Binding the bacterial plasmid maintenance system killer protein

How can two helices cover a surface where aromatic rings lie among acidic side chains and exposed backbone? Burying rings is favorable, but polar groups stripped of water need new partners. This is the problem that the plasmid maintenance system killer poses for a 67-residue minibinder. All structures and binding effects here are computed, not measured, and rest on a model's judgment of the interface.

Target sequence: MIKSFGDKETENVFYDGKSKKLPSDILSRAAKILDRINAADTTDFLRLPPSQRPHKFFGCLEGFWSISINMQWRIIFWFEESDAFDVEIVDYH

Starting binder: SKEERREKLQRQVEETGREMKEARAQVLALMAQLAEAPSPETQRKYERAQRKLRRLRRHGLKLIHQQ

A model of the two together, with the target as the first chain:
């Protein structure tokens, strides 16, 4: 279950499916991925698309997970037991 | 020089990584304390730890974009 967000825009996408600051063409996919993160336990990570290996992108962010929305946008978070923390949509290009 | 900039960036990455691990551990510990014994003092500590973790995460993302 998502316990915290890294920014307000990600929170708005999760609850409202909307954002004035993020590109409109990623909102539907981002919202779907956020819903999967909210419903996830450790076994549900096996269903996520393999986009990038976390340790390759996150030297200073060790222990964080990354899920691609597309080639430019990602969702990052850290996960403990069945909870996701600091969930944030980031521009990664 | 480019070499000096790369070395400084690597040191920042390593330091931020250590601080991030510590901040995550602190957030988890305070969450457990709040679950067992809610108090205004522990709640304030938890909120402070969350703000520190958010600052560290922002810095880490910035460092990744510099690589």
């Amino acid at each position: 279950m998502i316990k915290s967000f890294g920014d307000k825009e990600t929170e708005n996408v999760f609850y409202d499916g909307k954002s004035k600051k993020l590109p409109s063409d990623i909102l539907s996919r981002a919202a779907k991925i956020l819903d999967r993160i909210n419903a996830a336990d450790t076994t549900d990570f096996l269903r996520l698309p393999p986009s990038q290996r976390p340790h390759k992108f996150f030297g200073c962010l060790e222990g964080f997970w990354s899920i691609s929305i597309n080639m430019q946008w990602r969702i990052i978070f850290w996960f403990e037991e069945s909870d996701a923390f600091d969930v944030e949509i980031v521009d990664y290009h | 020089s480019k070499e000096e900039r790369r070395e400084k960036l690597q040191r920042q990455v390593e330091e931020t990584g250590r601080e991030m691990k510590e901040a995550r551990a602190q957030v988890l510990a305070l969450m457990a304390q709040l679950a067992e014994a809610p108090s205004p003092e522990t709640q304030r500590k938890y909120e402070r730890a969350q703000r520190k973790l958010r600052r560290l995460r922002r810095h880490g993302l910035k460092l990744i974009h510099q690589q």

Each mutant is made from and compared with the template, the best design so far. Edits are always to the binder.

Binder R58, on helix 2, has no steady partner on the target. Does R58->G damage binding? Prediction: It doesn't; binding is stable, and the template stays. Glycine makes no steady contact either, so there is probably little to lose in this design.

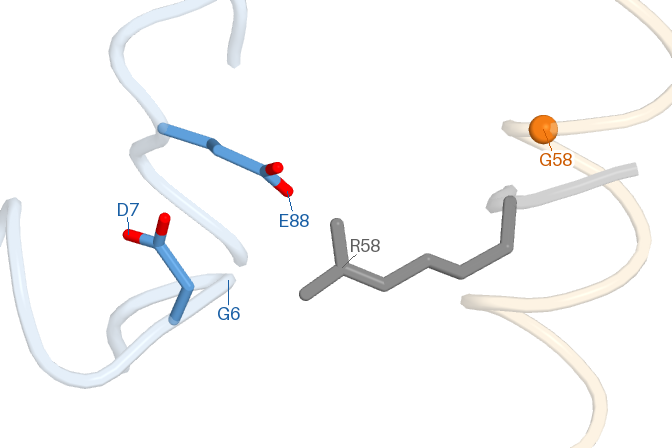
R58->G near target G6, D7 and E88, with the old side chain gray, the new one orange and target residues blue. Here and below, any dashes link polar atoms that lie close in one sampled model; the text goes by what most predictions agree on, which may be fewer bonds.

Binder R54, on helix 2, only grazes target F5 and D86. What happens to binding with R54->N? Prediction: Binding probably improves, and this mutant becomes the template. Asparagine merely brushes target G6, while binder M20 gains target L61 and binder I64 gains target F57. A shorter side chain may let the helices settle better.

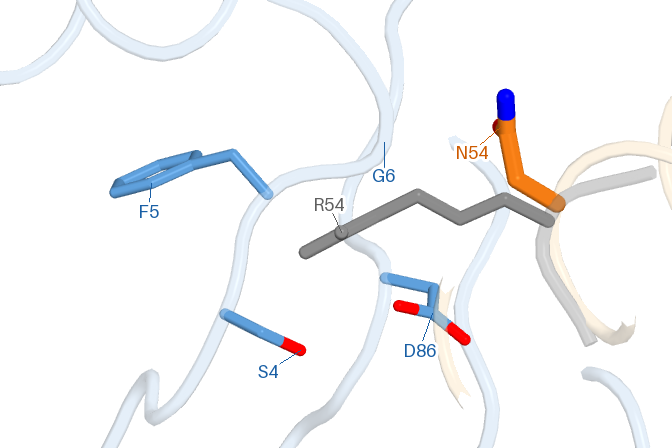
R54->N beside target S4, F5, G6 and D86.

Binder R57, on helix 2, forms salt bridges with target D86 and E88, touches F64 and hydrogen-bonds to the G6 backbone. In brief, what follows from R57->L? Prediction: Steep decline. The pose shifts, and leucine meets target F64, I76 and F77. Nonpolar contact apparently cannot replace the charge pairing.

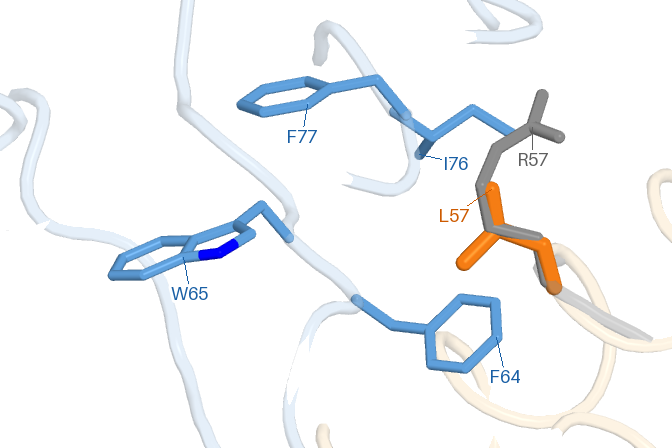
R57->L near target F64, I76 and F77, with the old binder laid onto the new pose.

Binder L63, on helix 2, rests against target C60. Does L63->I affect binding? Prediction: It doesn't appear to, and the edit is not kept. Isoleucine also reaches C60, suggesting that either branching pattern fits.

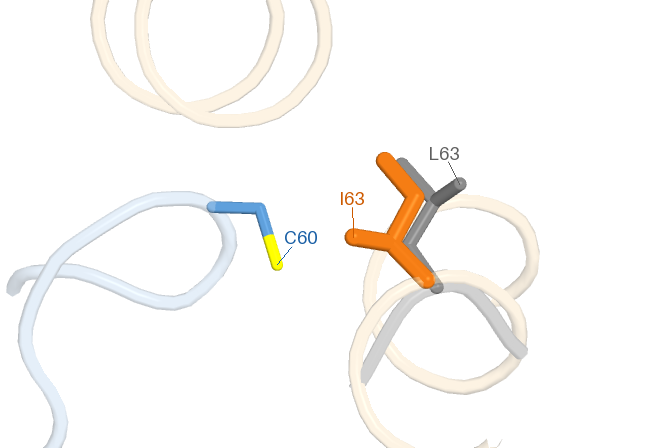
L63->I beside target C60.

Binder H65, near the end of helix 2, hydrogen-bonds to the backbone of target D91. Does H65->V harm binding? Prediction: It doesn't; binding holds steady, and the template keeps histidine. Valine finds no lasting contact, but a new hydrogen bond from binder Q50 to target D86 may compensate.

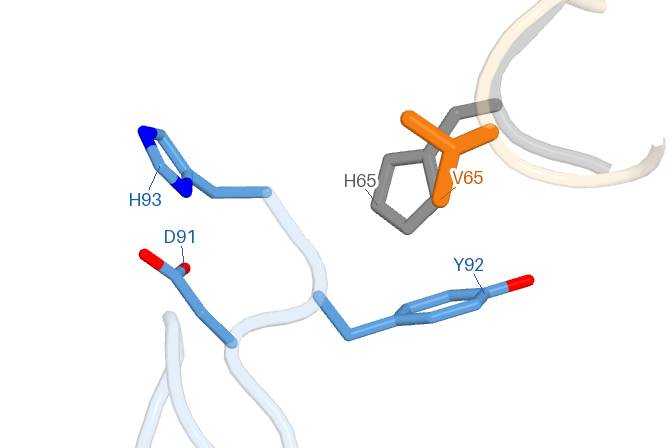
H65->V near target D91, Y92 and H93.

Binder M20, on helix 1, lies against target L61 and F64. How does binding respond to M20->L? Prediction: It probably improves greatly, and the template now carries R54->N + M20->L. Leucine keeps only F64, while binder V27 gains target F85 and binder N54 hydrogen-bonds to the target G6 backbone. The less flexible leucine may seat the binder better on the aromatic patch, although helix 1 gives up some contact with target G59 and C60.

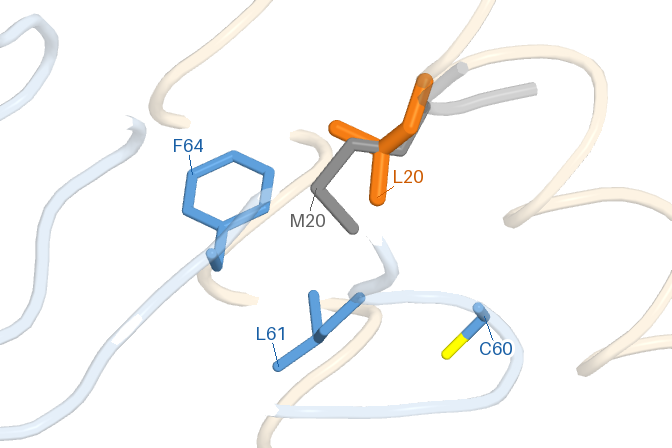
M20->L beside target C60, L61 and F64.

Binder Q50, on helix 2, touches target S4. What is the consequence of Q50->S? Prediction: Decline. Serine holds no steady contact, and binder N54 loses its hydrogen bond to target D86. Serine is probably too short to support this edge of the interface.

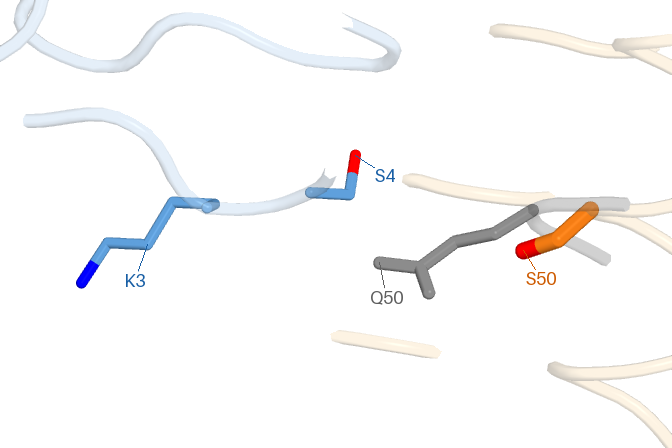
Q50->S near target K3 and S4.

In the current template, binder R57 still pairs with target D86 and E88 and leans on F64. Does R57->I alter binding? Prediction: It seems to; binding weakens. Isoleucine touches target F64 and D86 but cannot form salt bridges, which likely explains the loss.

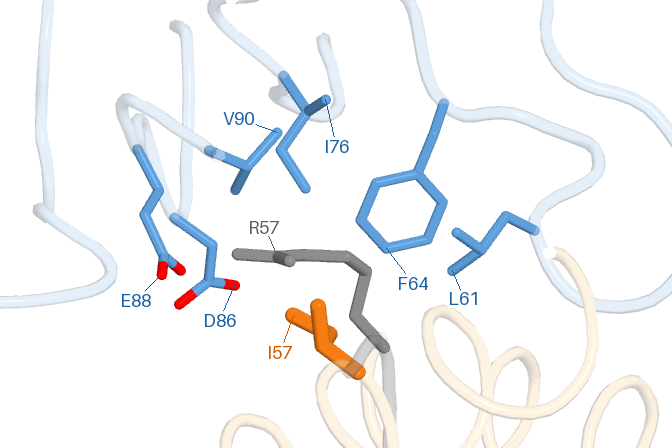
R57->I among target F64, D86 and E88.

Binder V27, on helix 1, nestles against target W78 and F85. Does V27->W damage binding? Prediction: It does; binding suffers badly. Tryptophan keeps both rings and reaches target S4, but binder R24 loses its bond to the target E62 backbone. The extra bulk may push neighboring residues out of place.

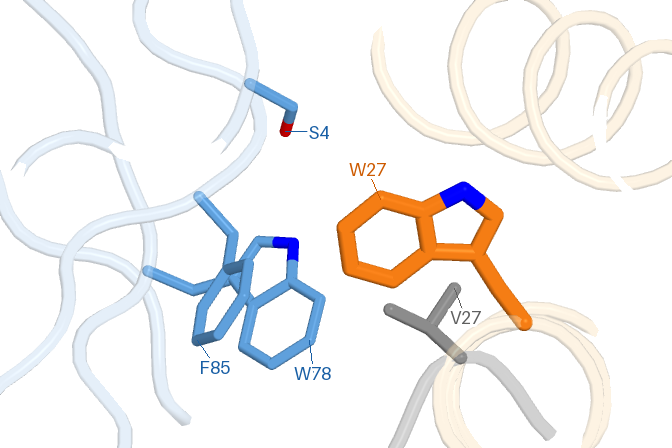
V27->W beside target S4, W78 and F85.

Binder L61, on helix 2, sits among target F57, L61, I76 and Y92. What happens when the binder carries L61->A? Prediction: Binding probably deteriorates sharply. The binder shifts, and alanine only skims target F64, S66 and I76. A methyl group seems too small to anchor the helix in this hydrophobic cluster.

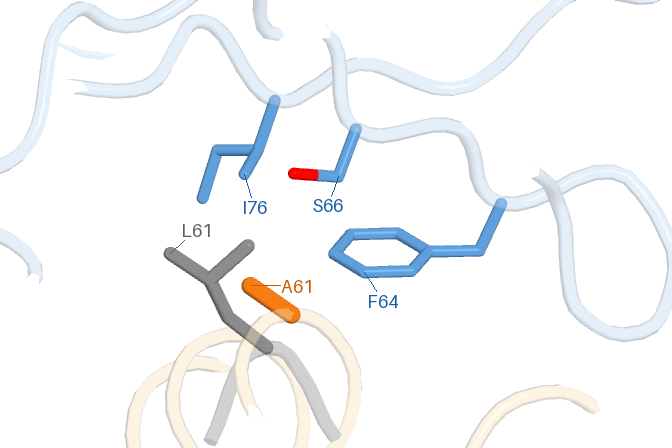
L61->A near target F64, S66 and I76, with the old binder overlaid on the new pose.

That same leucine, bedded in the target's nonpolar cluster, can also give way to a longer chain. What effect does L61->M have? Prediction: None. Methionine retains target I76 and Y92, and presumably supplies the hydrophobic volume that alanine lacks. Leucine stays in the template.

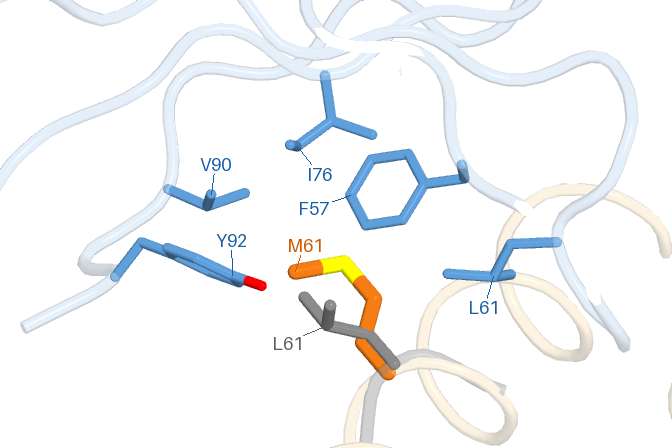
L61->M among target F57, L61, I76 and Y92.

Binder H65 now lies against target Y92. Does H65->Q affect binding? Prediction: It seems to; binding weakens greatly. Glutamine still touches Y92, while binder N54 loses its hold on target D86. The local contact does not explain the drop, and the tolerated valine belongs to an earlier template.

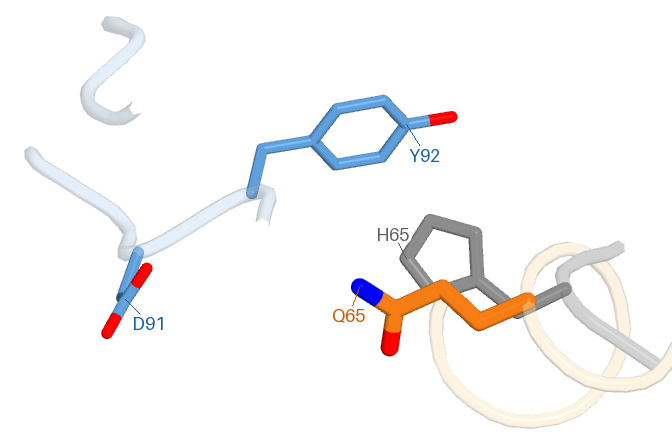
H65->Q beside target D91 and Y92.

Binder R57 offers a positive charge to target D86 and E88. Does the polar but neutral R57->N hurt binding? Prediction: It does; binding suffers severely. In a shifted pose, asparagine touches target F64 and hydrogen-bonds to W78 and D86. As with leucine and isoleucine, the missing salt bridges are the likely cause.

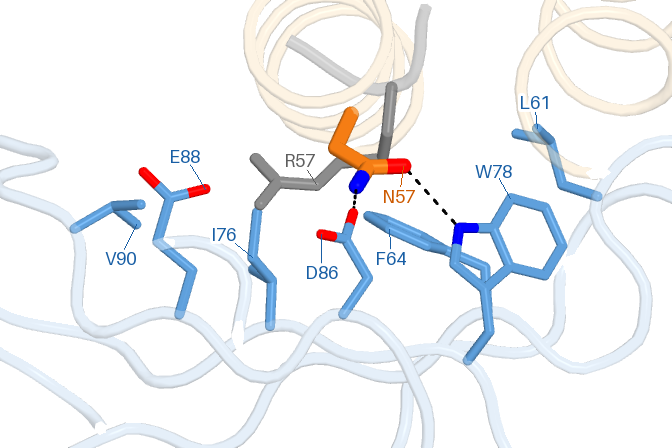
R57->N among target F64, W78, D86 and E88.

The ring of binder H65 meets that of target Y92. What becomes of binding with H65->F? Prediction: It probably deteriorates a great deal. Phenylalanine also meets Y92, and the contacts offer no explanation for the difference.

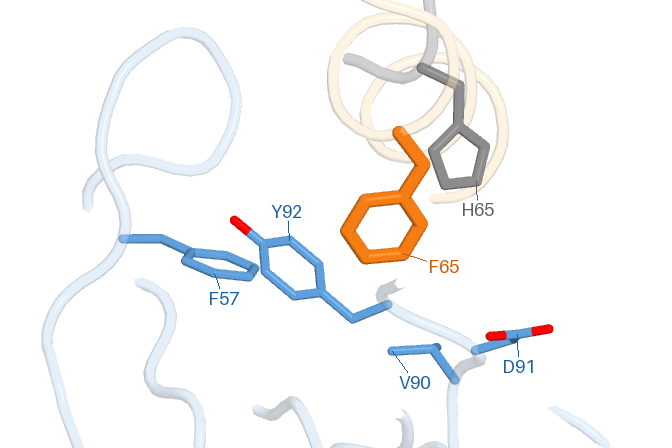
H65->F near target F57, V90, D91 and Y92, with the old binder laid onto the new pose.

Binder R24, on helix 1, lies along target W78 and hydrogen-bonds to the E62 backbone. In brief, what comes of R24->H? Prediction: Large decline. Histidine hydrogen-bonds to target W78 and touches F85, while binder V27 loses F85. It probably lacks the reach to hold the target loop at E62.

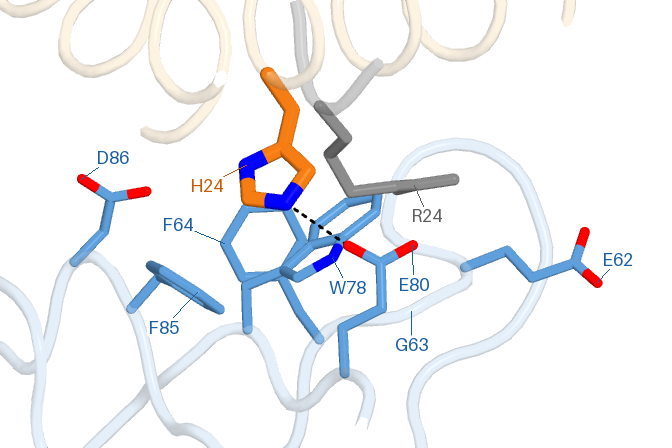
R24->H near target E62, W78 and F85.

Binder L28, on helix 1, contacts target W78, E80 and F85. Does L28->R change binding? Prediction: It doesn't appear to, so the template stands. Arginine keeps only W78, perhaps through its nonpolar stem, which suggests that the other contacts are dispensable here.

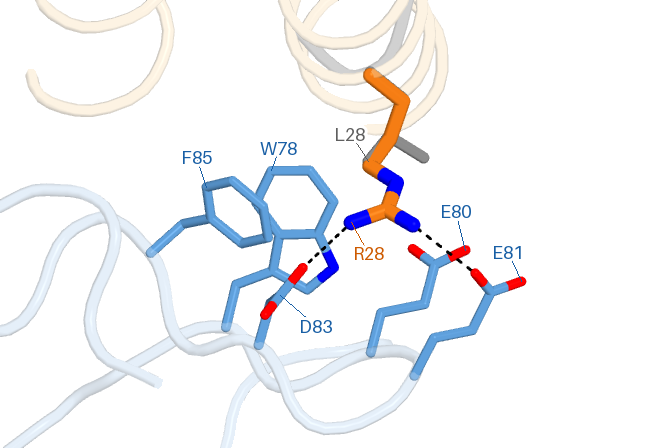
L28->R beside target W78, E80 and F85.

Binder G17, on helix 1, makes only glancing contact with target C60. Does G17->L damage binding? Prediction: It does; binding suffers heavily. The binder cannot be placed reliably, so its new contacts are unknown. Leucine may simply be too large for the space beside this target loop.

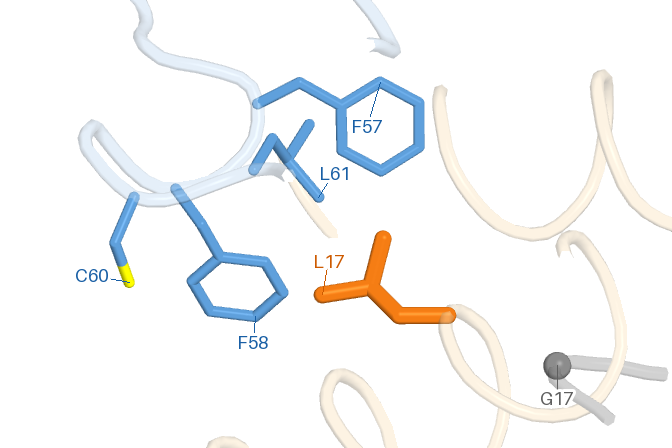
G17->L near target F57, F58, C60 and L61.

The best design overall carries R54->N + M20->L. Its interface is modelled with confidence, and it is predicted to bind far better than the start.

Final binder: SKEERREKLQRQVEETGRELKEARAQVLALMAQLAEAPSPETQRKYERAQRKLNRLRRHGLKLIHQQ

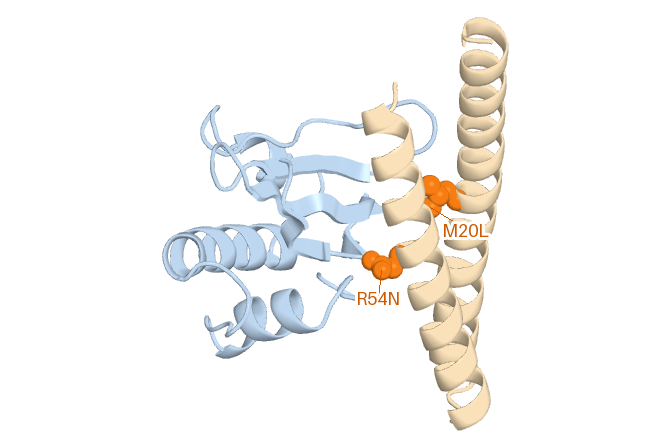
The final complex, with the target pale blue, the binder pale orange and the side chains that differ from the start as orange spheres.

For this target, the predictions favor medium-sized nonpolar side chains on the aromatic surface: binder L20 on target F64, binder V27 on target W78 and F85, and leucine or methionine at binder position 61 against target I76 and Y92. They also favor well-placed polar partners: binder R57 for target D86 and E88, binder R24 for the target E62 backbone, and a compact binder N54 for the target G6 backbone and nearby acids. Binder Q50 and H65 are best retained, against target S4 and Y92 respectively.

Binder positions 28, 58 and 63 tolerate the edits tried, although R58 engages target G6 and E88 in the final design and may be less free there. The predictions argue against removing the charge at binder position 57, shortening 24, 50 or 61, adding bulk at 17 or 27, and placing glutamine or phenylalanine at 65.